# Shaping a helical minibinder against a BrnT family toxin

An arginine on a helix of the target, a BrnT family toxin from Pseudomonadota, meets all three kinds of contact in the starting complex: packing, hydrogen bonding and charge pairing. The structures here are computer models, so every effect on binding is a prediction rather than a measurement.

Target sequence: MKIEYNQAKNQANIEERGLSFDDVVLLDWDTALIAQDMRSHDEQRFIALASLGGRLHVACYTWRGEVRRVISFRKANKREVAIYEKAINE

Starting binder, 66 residues in three helices: MDEAIEAFLEVARSYGVSDRDALKFLLYYVVVNDNEGVSDEEFLRMAMRELEPVVEEYLERRRRRR

Predicted structure:
Amino acid sequence: MKIEYNQAKNQANIEERGLSFDDVVLLDWDTALIAQDMRSHDEQRFIALASLGGRLHVACYTWRGEVRRVISFRKANKREVAIYEKAINE
Amino acid sequence: MDEAIEAFLEVARSYGVSDRDALKFLLYYVVVNDNEGVSDEEFLRMAMRELEPVVEEYLERRRRRR
Repeated sequence: MKIEYNQAKNQANIEERGLSFDDVVLLDWDTALIAQDMRSHDEQRFIALASLGGRLHVACYTWRGEVRRVISFRKANKREVAIYEKAINE
Repeated sequence: MDEAIEAFLEVARSYGVSDRDALKFLLYYVVVNDNEGVSDEEFLRMAMRELEPVVEEYLERRRRRR
């Protein structure tokens, strides 16, 4: 998996949340719930809800060729966790 | 929140939307909207109001496949 991102945004995310965008590659993509961001007019954005180290996280990204450009990365909130749990309990 | 999600899924089914696609819409909606301080019931009502026009656009893009 290849990723890219704005270095200043990643640094801010590390300082504010303790999370590096580099860790997006470590998400459990096989069990991720992935949605498209409906607000995008020019560029398709995606939202992945997936586990990292036993904790659900949310990554927002877009495609640049074969590379995922990471826009944001954070821990999942309670509503997002509940949505994921509903999805896996089919 | 679990009962609220199930109610949303029932509404989505009435529009012909699968449970999985409805949950993807809810994920999108939670991520892009400020929903702090909003009850689960009110959040669901807000999501239902946005469901029809956004879901139609979302499903249309997926059918086209680029």

That arginine is Arg79. Its helix also presents Ile83 and Lys86, while neighboring target strands supply Leu33, Ala35, Ile47 and Leu49. Each variant mutates the binder and is compared with the incumbent, the best design so far, which stays unless displaced.

## The second helix and its flanks

We begin with leucine in place of Val30, which packs against target Arg79, Glu80 and Ile83, and glutamine in place of loop residue Val38, whose backbone hydrogen-bonds to Arg79. The pair is predicted to impair binding. Both positions keep their partners, but the binder's first helix loses contacts, perhaps because added bulk shifts the fit.

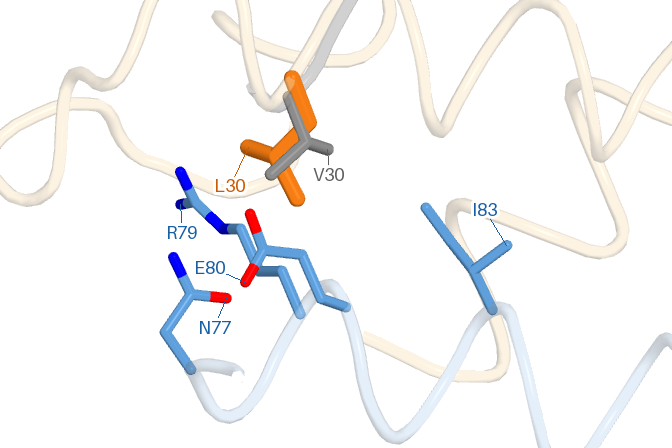
Leucine in place of Val30 near target Arg79, Glu80 and Ile83, with the old side chain gray, the new one orange and target residues blue. Throughout, dashed lines are the polar contacts of just the one model drawn; the discussion ignores those that don't recur across predictions.

Next come arginine in place of Asp19, which has no steady partner, and alanine in place of Val31, which rests on target Ile47. This variant is predicted to bind more tightly and becomes the incumbent. Ala31 still meets Ile47, Arg19 grazes target Lys86 and Glu90, and binder Tyr28 gains target Ala35 and Gln36. A smaller side chain may let the helix settle, though neither mutation can be credited alone.

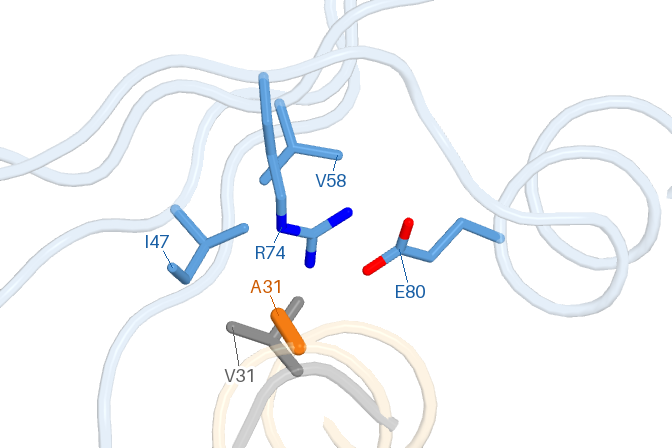
Alanine in place of Val31, with target Ile47, Val58, Arg74 and Glu80.

Tyr28 now lies across target Ala35, Gln36, Asp37 and Ile47, and Asp40, on the third helix, pairs with target Arg79. With arginine in place of Tyr28 and tyrosine in place of Asp40, the design is predicted to bind much more weakly. Arg28 forms a salt bridge to Asp37 but abandons the rest, and Tyr40 finds no steady partner. The new ion pair apparently cannot repay both losses.

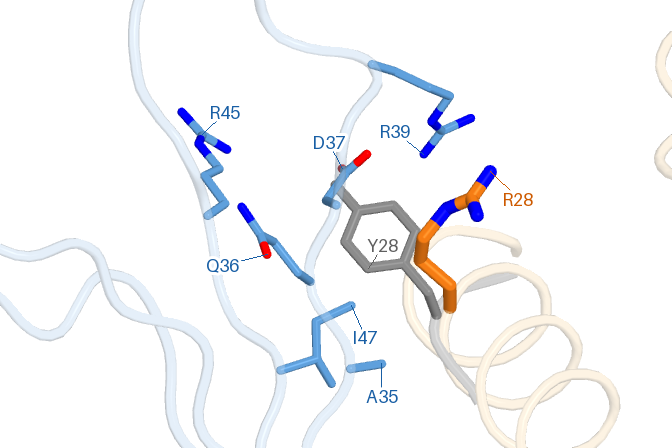
Arginine in place of Tyr28, with target Ala35, Gln36, Asp37 and Ile47.

## Around the target helix

Aspartate in place of Glu6, which packs and charge-pairs with target Lys86, accompanies proline in place of Glu36, a loop residue without steady contacts. Predicted binding is essentially unchanged, and neither is kept. The shorter acid preserves the salt bridge, while Pro36 only brushes target Arg79.

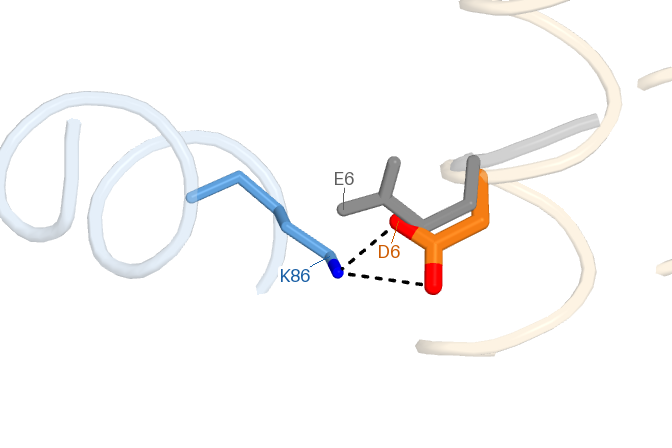
Aspartate in place of Glu6, beside target Lys86.

On the second helix, Arg20 pairs with target Glu90 and Leu26 packs on target Ile83. Leucine in place of Arg20, with valine in place of Leu26, is predicted to impair binding severely. Leu20 merely grazes target Leu33, while Val26 still reaches Ile83. The lost salt bridge could be responsible, as could valine's poorer fit to a helix.

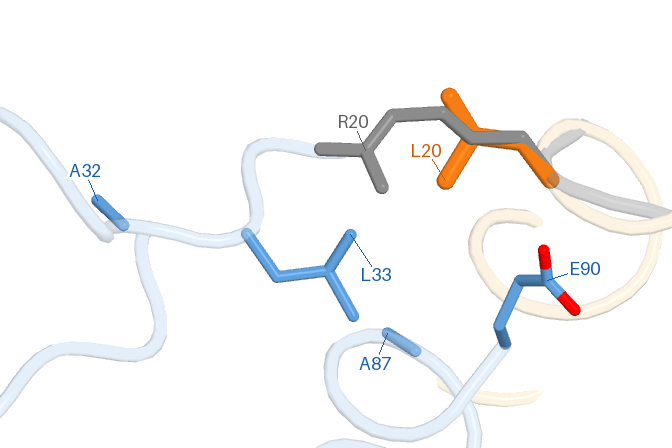
Leucine in place of Arg20, with target Leu33, Ala87 and Glu90.

Another variant puts glutamine in place of Glu6, the partner of target Lys86, and tyrosine in place of Phe43, which packs against target Arg79. It is predicted to bind more weakly. Tyr43 keeps that packing, but Gln6 offers Lys86 a neutral hydrogen bond, plausibly a poor substitute for a salt bridge.

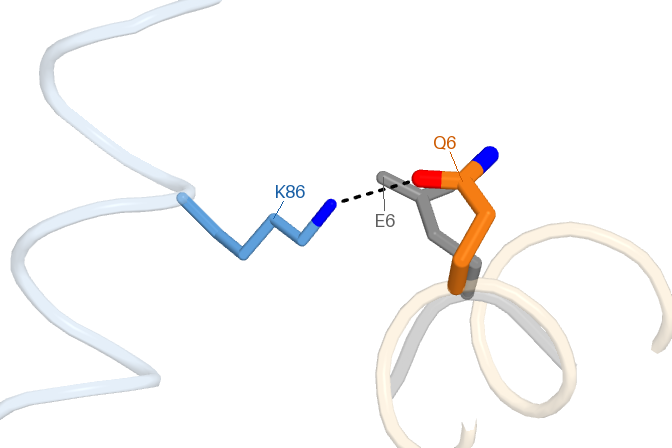
Glutamine in place of Glu6, beside target Lys86.

Threonine in place of Val32 joins proline in place of Glu36; neither old residue touches the target steadily in the incumbent. Together they are predicted to improve binding, and both carry forward. Thr32 has no steady contact and Pro36 only skims target Arg79, but binder Asp34 now hydrogen-bonds to target Asn77 and pairs with Arg79. Proline may organize the loop, although it brought no net gain alongside Asp6.

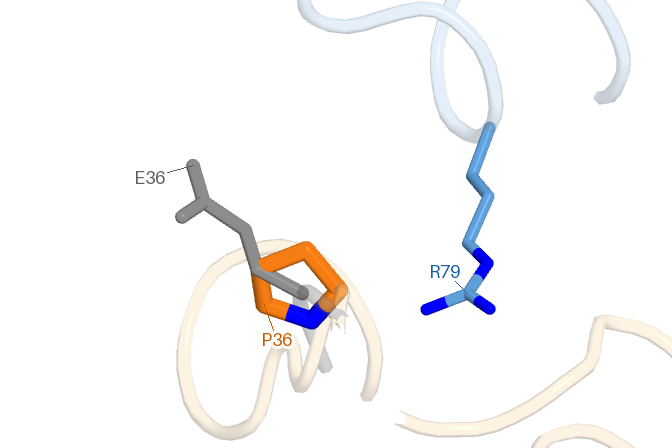
Proline in place of Glu36, near target Arg79.

## Across the target strands

Now alanine goes in place of Tyr28, which covers target Ala35, Gln36, Asp37, Arg45 and Ile47, and in place of Glu41, which has no steady partner. Binding is predicted to be far weaker. Ala28 hardly reaches that surface, and the third helix loses packing on target Met38 and Arg39. As with arginine here, the missing ring is the likely cost.

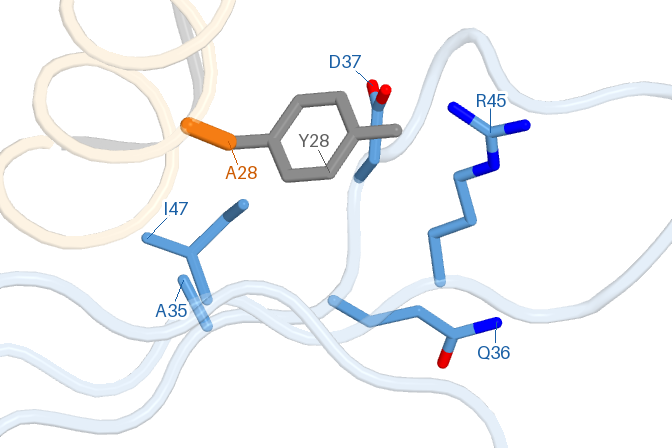
Alanine in place of Tyr28, with target Ala35, Gln36, Asp37, Arg45 and Ile47.

Leucine in place of Val30, which sits on target Arg79, Glu80 and Ile83, returns with serine in place of Ala31, the neighbor of target Ile47. These mutations are predicted to impair binding. Leu30 loses Ile83, and Ser31 brings a hydroxyl to a nonpolar partner. Both Leu30 variants fare worse, suggesting limited room, though neither isolates it.

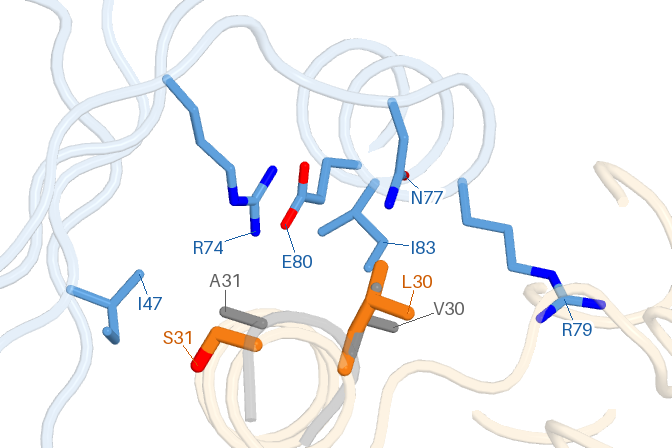
Leucine in place of Val30 and serine in place of Ala31, with target Ile47, Arg79, Glu80 and Ile83.

Asp2 packs and pairs with target Lys86, while Leu27 nestles among target Leu33, Ala35, Ile47 and Leu49. With isoleucine in place of Asp2 and tyrosine in place of Leu27, the binder is predicted to bind much more weakly. Ile2 forfeits the salt bridge. Tyr27 additionally reaches target Ala48 and Glu80, but neighboring binder residues lose contacts, as though the ring props the helix away.

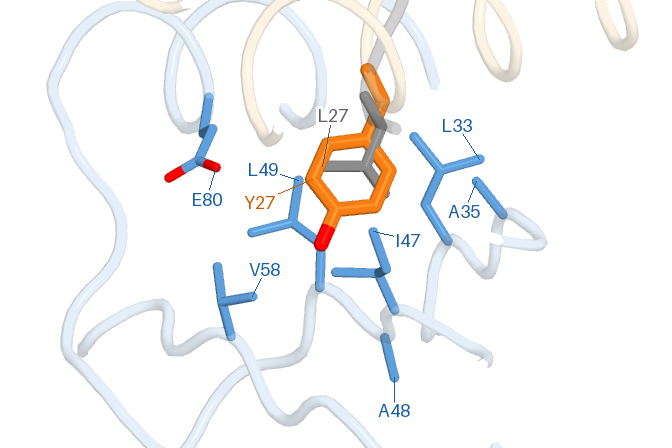
Tyrosine in place of Leu27, with target Leu33, Ala35, Ile47, Leu49 and Glu80.

## The binder's loops and the target's Arg79 and Met38

Glutamine in place of Glu6, opposite target Lys86, is now combined with phenylalanine in place of Asp34, which engages target Asn77 and Arg79. The combination is predicted to impair binding heavily. Gln6 again makes only a hydrogen bond, and Phe34 has no steady partner. Giving up salt bridges to both basic residues probably explains much of this.

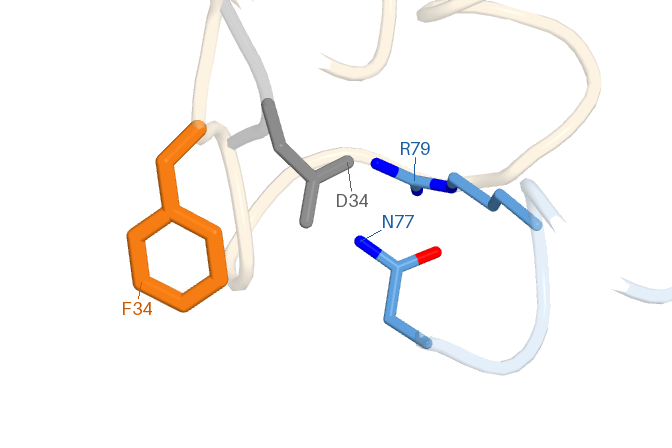
Phenylalanine in place of Asp34, with target Asn77 and Arg79.

Proline in place of that same Asp34 comes with glutamate in place of Phe25, which packs on target Met38. Again, much weaker binding is predicted. Pro34 just brushes target Asn77 and Glu25 loses Met38. Proline cannot supply a carboxylate's charge, and an acid presumably makes poor company for methionine.

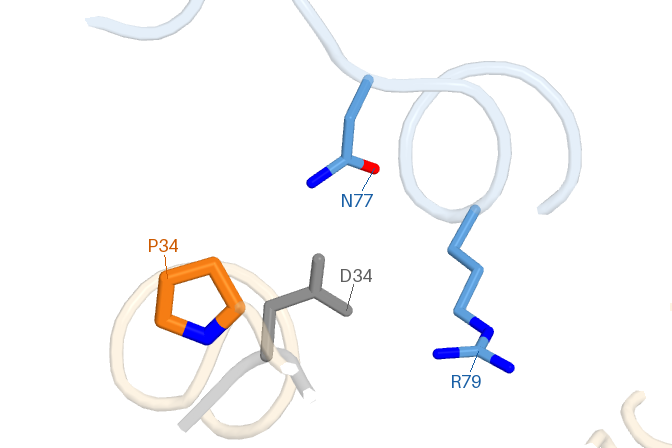
Proline in place of Asp34, with target Asn77 and Arg79.

Val17, in a loop, grazes target Met38; Glu57, on the third helix, grazes both Met38 and target Arg39. Threonine in place of Val17 and glutamine in place of Glu57 are predicted to impair binding greatly. Neither new residue makes steady contact, and binder Leu51, Tyr58 and Arg61 let go of Met38. Such light original contacts hardly explain so large an effect.

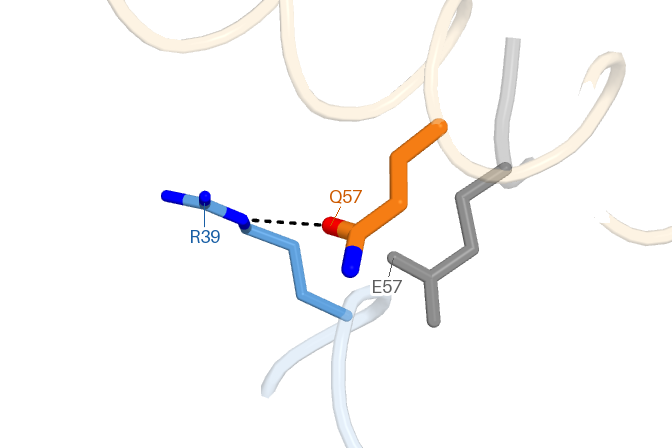
Glutamine in place of Glu57 near target Arg39, with the old binder laid onto the new pose.

With tryptophan in place of Phe25, against target Met38, and glutamine in place of Phe43, against target Arg79, the design is predicted to bind more weakly. Both keep their partners, and Gln43 even adds a hydrogen bond. Lost packing at binder Met1 and Val30 may outweigh it.

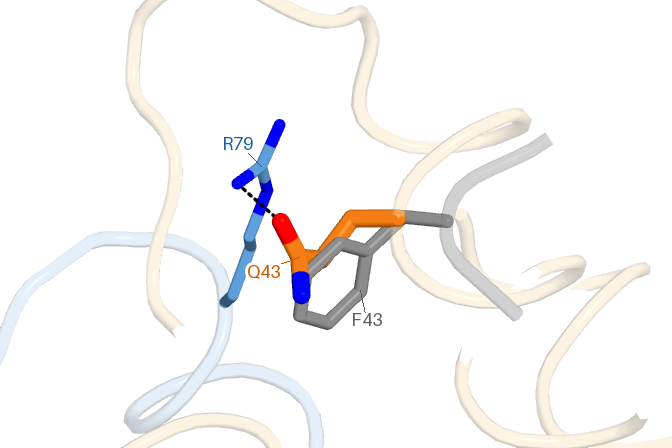
Glutamine in place of Phe43, beside target Arg79.

## The surface around target Lys86

Ile5 packs on target Ala82, Ile83 and Lys86, and Arg19 sits near that lysine's like charge. Alanine in place of Ile5, with phenylalanine in place of Arg19, is predicted to impair binding sharply. Phe19 packs on Lys86 and target Glu90, but Ala5 retains only Lys86, probably leaving a nonpolar patch underfilled.

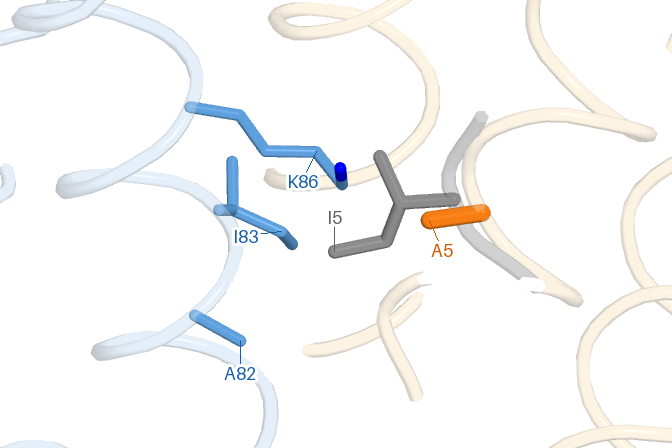
Alanine in place of Ile5, with target Ala82, Ile83 and Lys86.

Alanine in place of Met1, which touches target Arg79 and Ala82, is paired with glutamate in place of Arg19, near target Lys86. This variant is predicted to bind far more weakly. Ala1 loses its hold, and Glu19 lands near target Glu90, seemingly exchanging one repulsion for another.

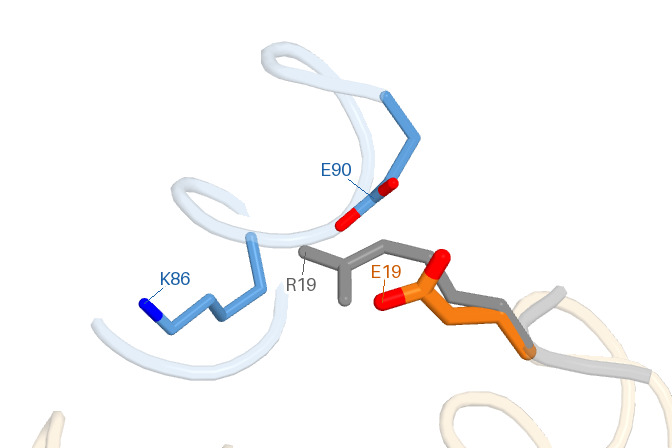
Glutamate in place of Arg19, with target Lys86 and Glu90.

Next, tyrosine in place of Glu6, which charge-pairs with target Lys86, accompanies the original aspartate in place of Arg19, also near that lysine. The mutations are predicted to impair binding. Tyr6 packs on Lys86 without a salt bridge, and Asp19 has no steady partner. The pattern fits a preference for an acid at position 6.

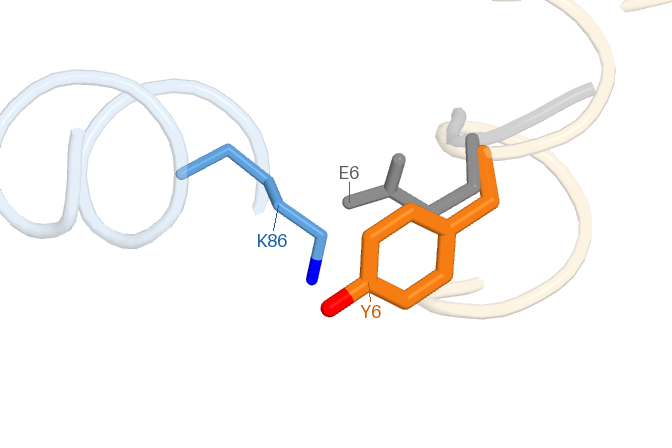
Tyrosine in place of Glu6, beside target Lys86.

Proline in place of Asp2, the other acid on target Lys86, comes with aspartate in place of Ser39, which grazes target Arg79. Predicted binding stays about level, so the incumbent stands. Both new residues touch those partners only lightly. The salt bridge at position 2 thus looks dispensable, although Asp39 might compensate.

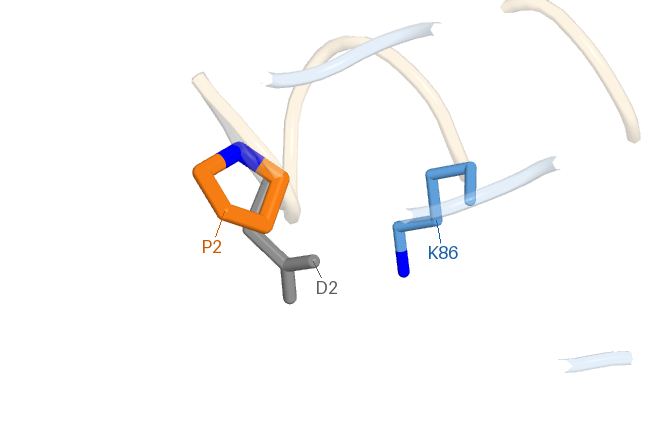
Proline in place of Asp2, beside target Lys86.

Leu23 packs on target Ile83, Lys86 and Ala87, and Val54 on target Met38 and Arg39. Aspartate in place of Leu23 and glutamate in place of Val54 are predicted to impair binding substantially. Asp23 makes only glancing contacts and Glu54 no steady ones. Despite the basic residues nearby, these positions appear to need nonpolar packing.

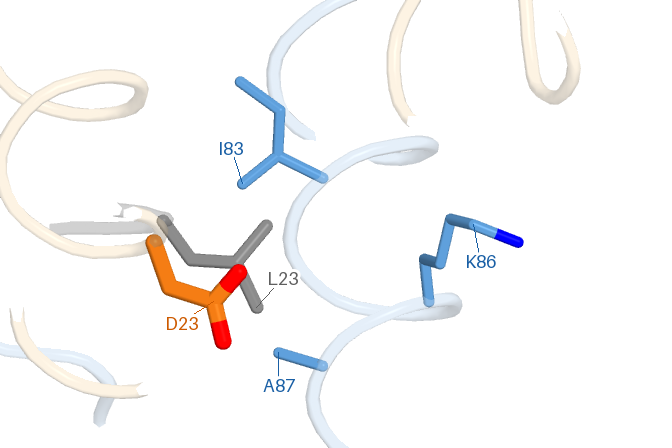
Aspartate in place of Leu23, with target Ile83, Lys86 and Ala87.

## What the target favors

The best design carries Arg19, Ala31, Thr32 and Pro36, and is predicted to bind much more tightly than the starting binder.

Its sequence: MDEAIEAFLEVARSYGVSRRDALKFLLYYVATNDNPGVSDEEFLRMAMRELEPVVEEYLERRRRRR

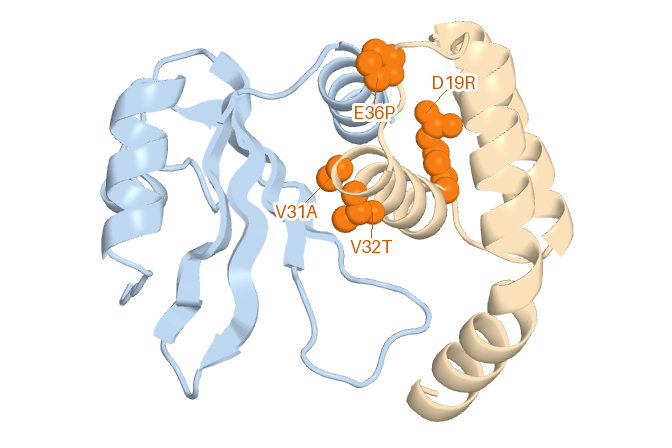
The final complex, target pale blue and binder pale orange, with side chains that differ from the start as orange spheres.

Because mutations came in pairs, individual preferences remain inferences. The predictions favor a closely fitted nonpolar center: binder Ile5, Leu23, Leu26 and Val30 on target Ile83, and Leu27, a small Ala31 and the ring of Tyr28 on the target strands. Binder Phe25, Leu51, Val54 and Tyr58 surround target Met38.

Around that center, they favor acids at binder positions 34 and 40 for target Arg79, with Met1 and Phe43 packing alongside, an acid at position 6 for target Lys86, and arginine at position 20 for target Glu90. They argue against enlarging positions 27 and 30, trimming 5 and 28, or charging the nonpolar contacts, even where a new hydrogen bond or salt bridge is on offer.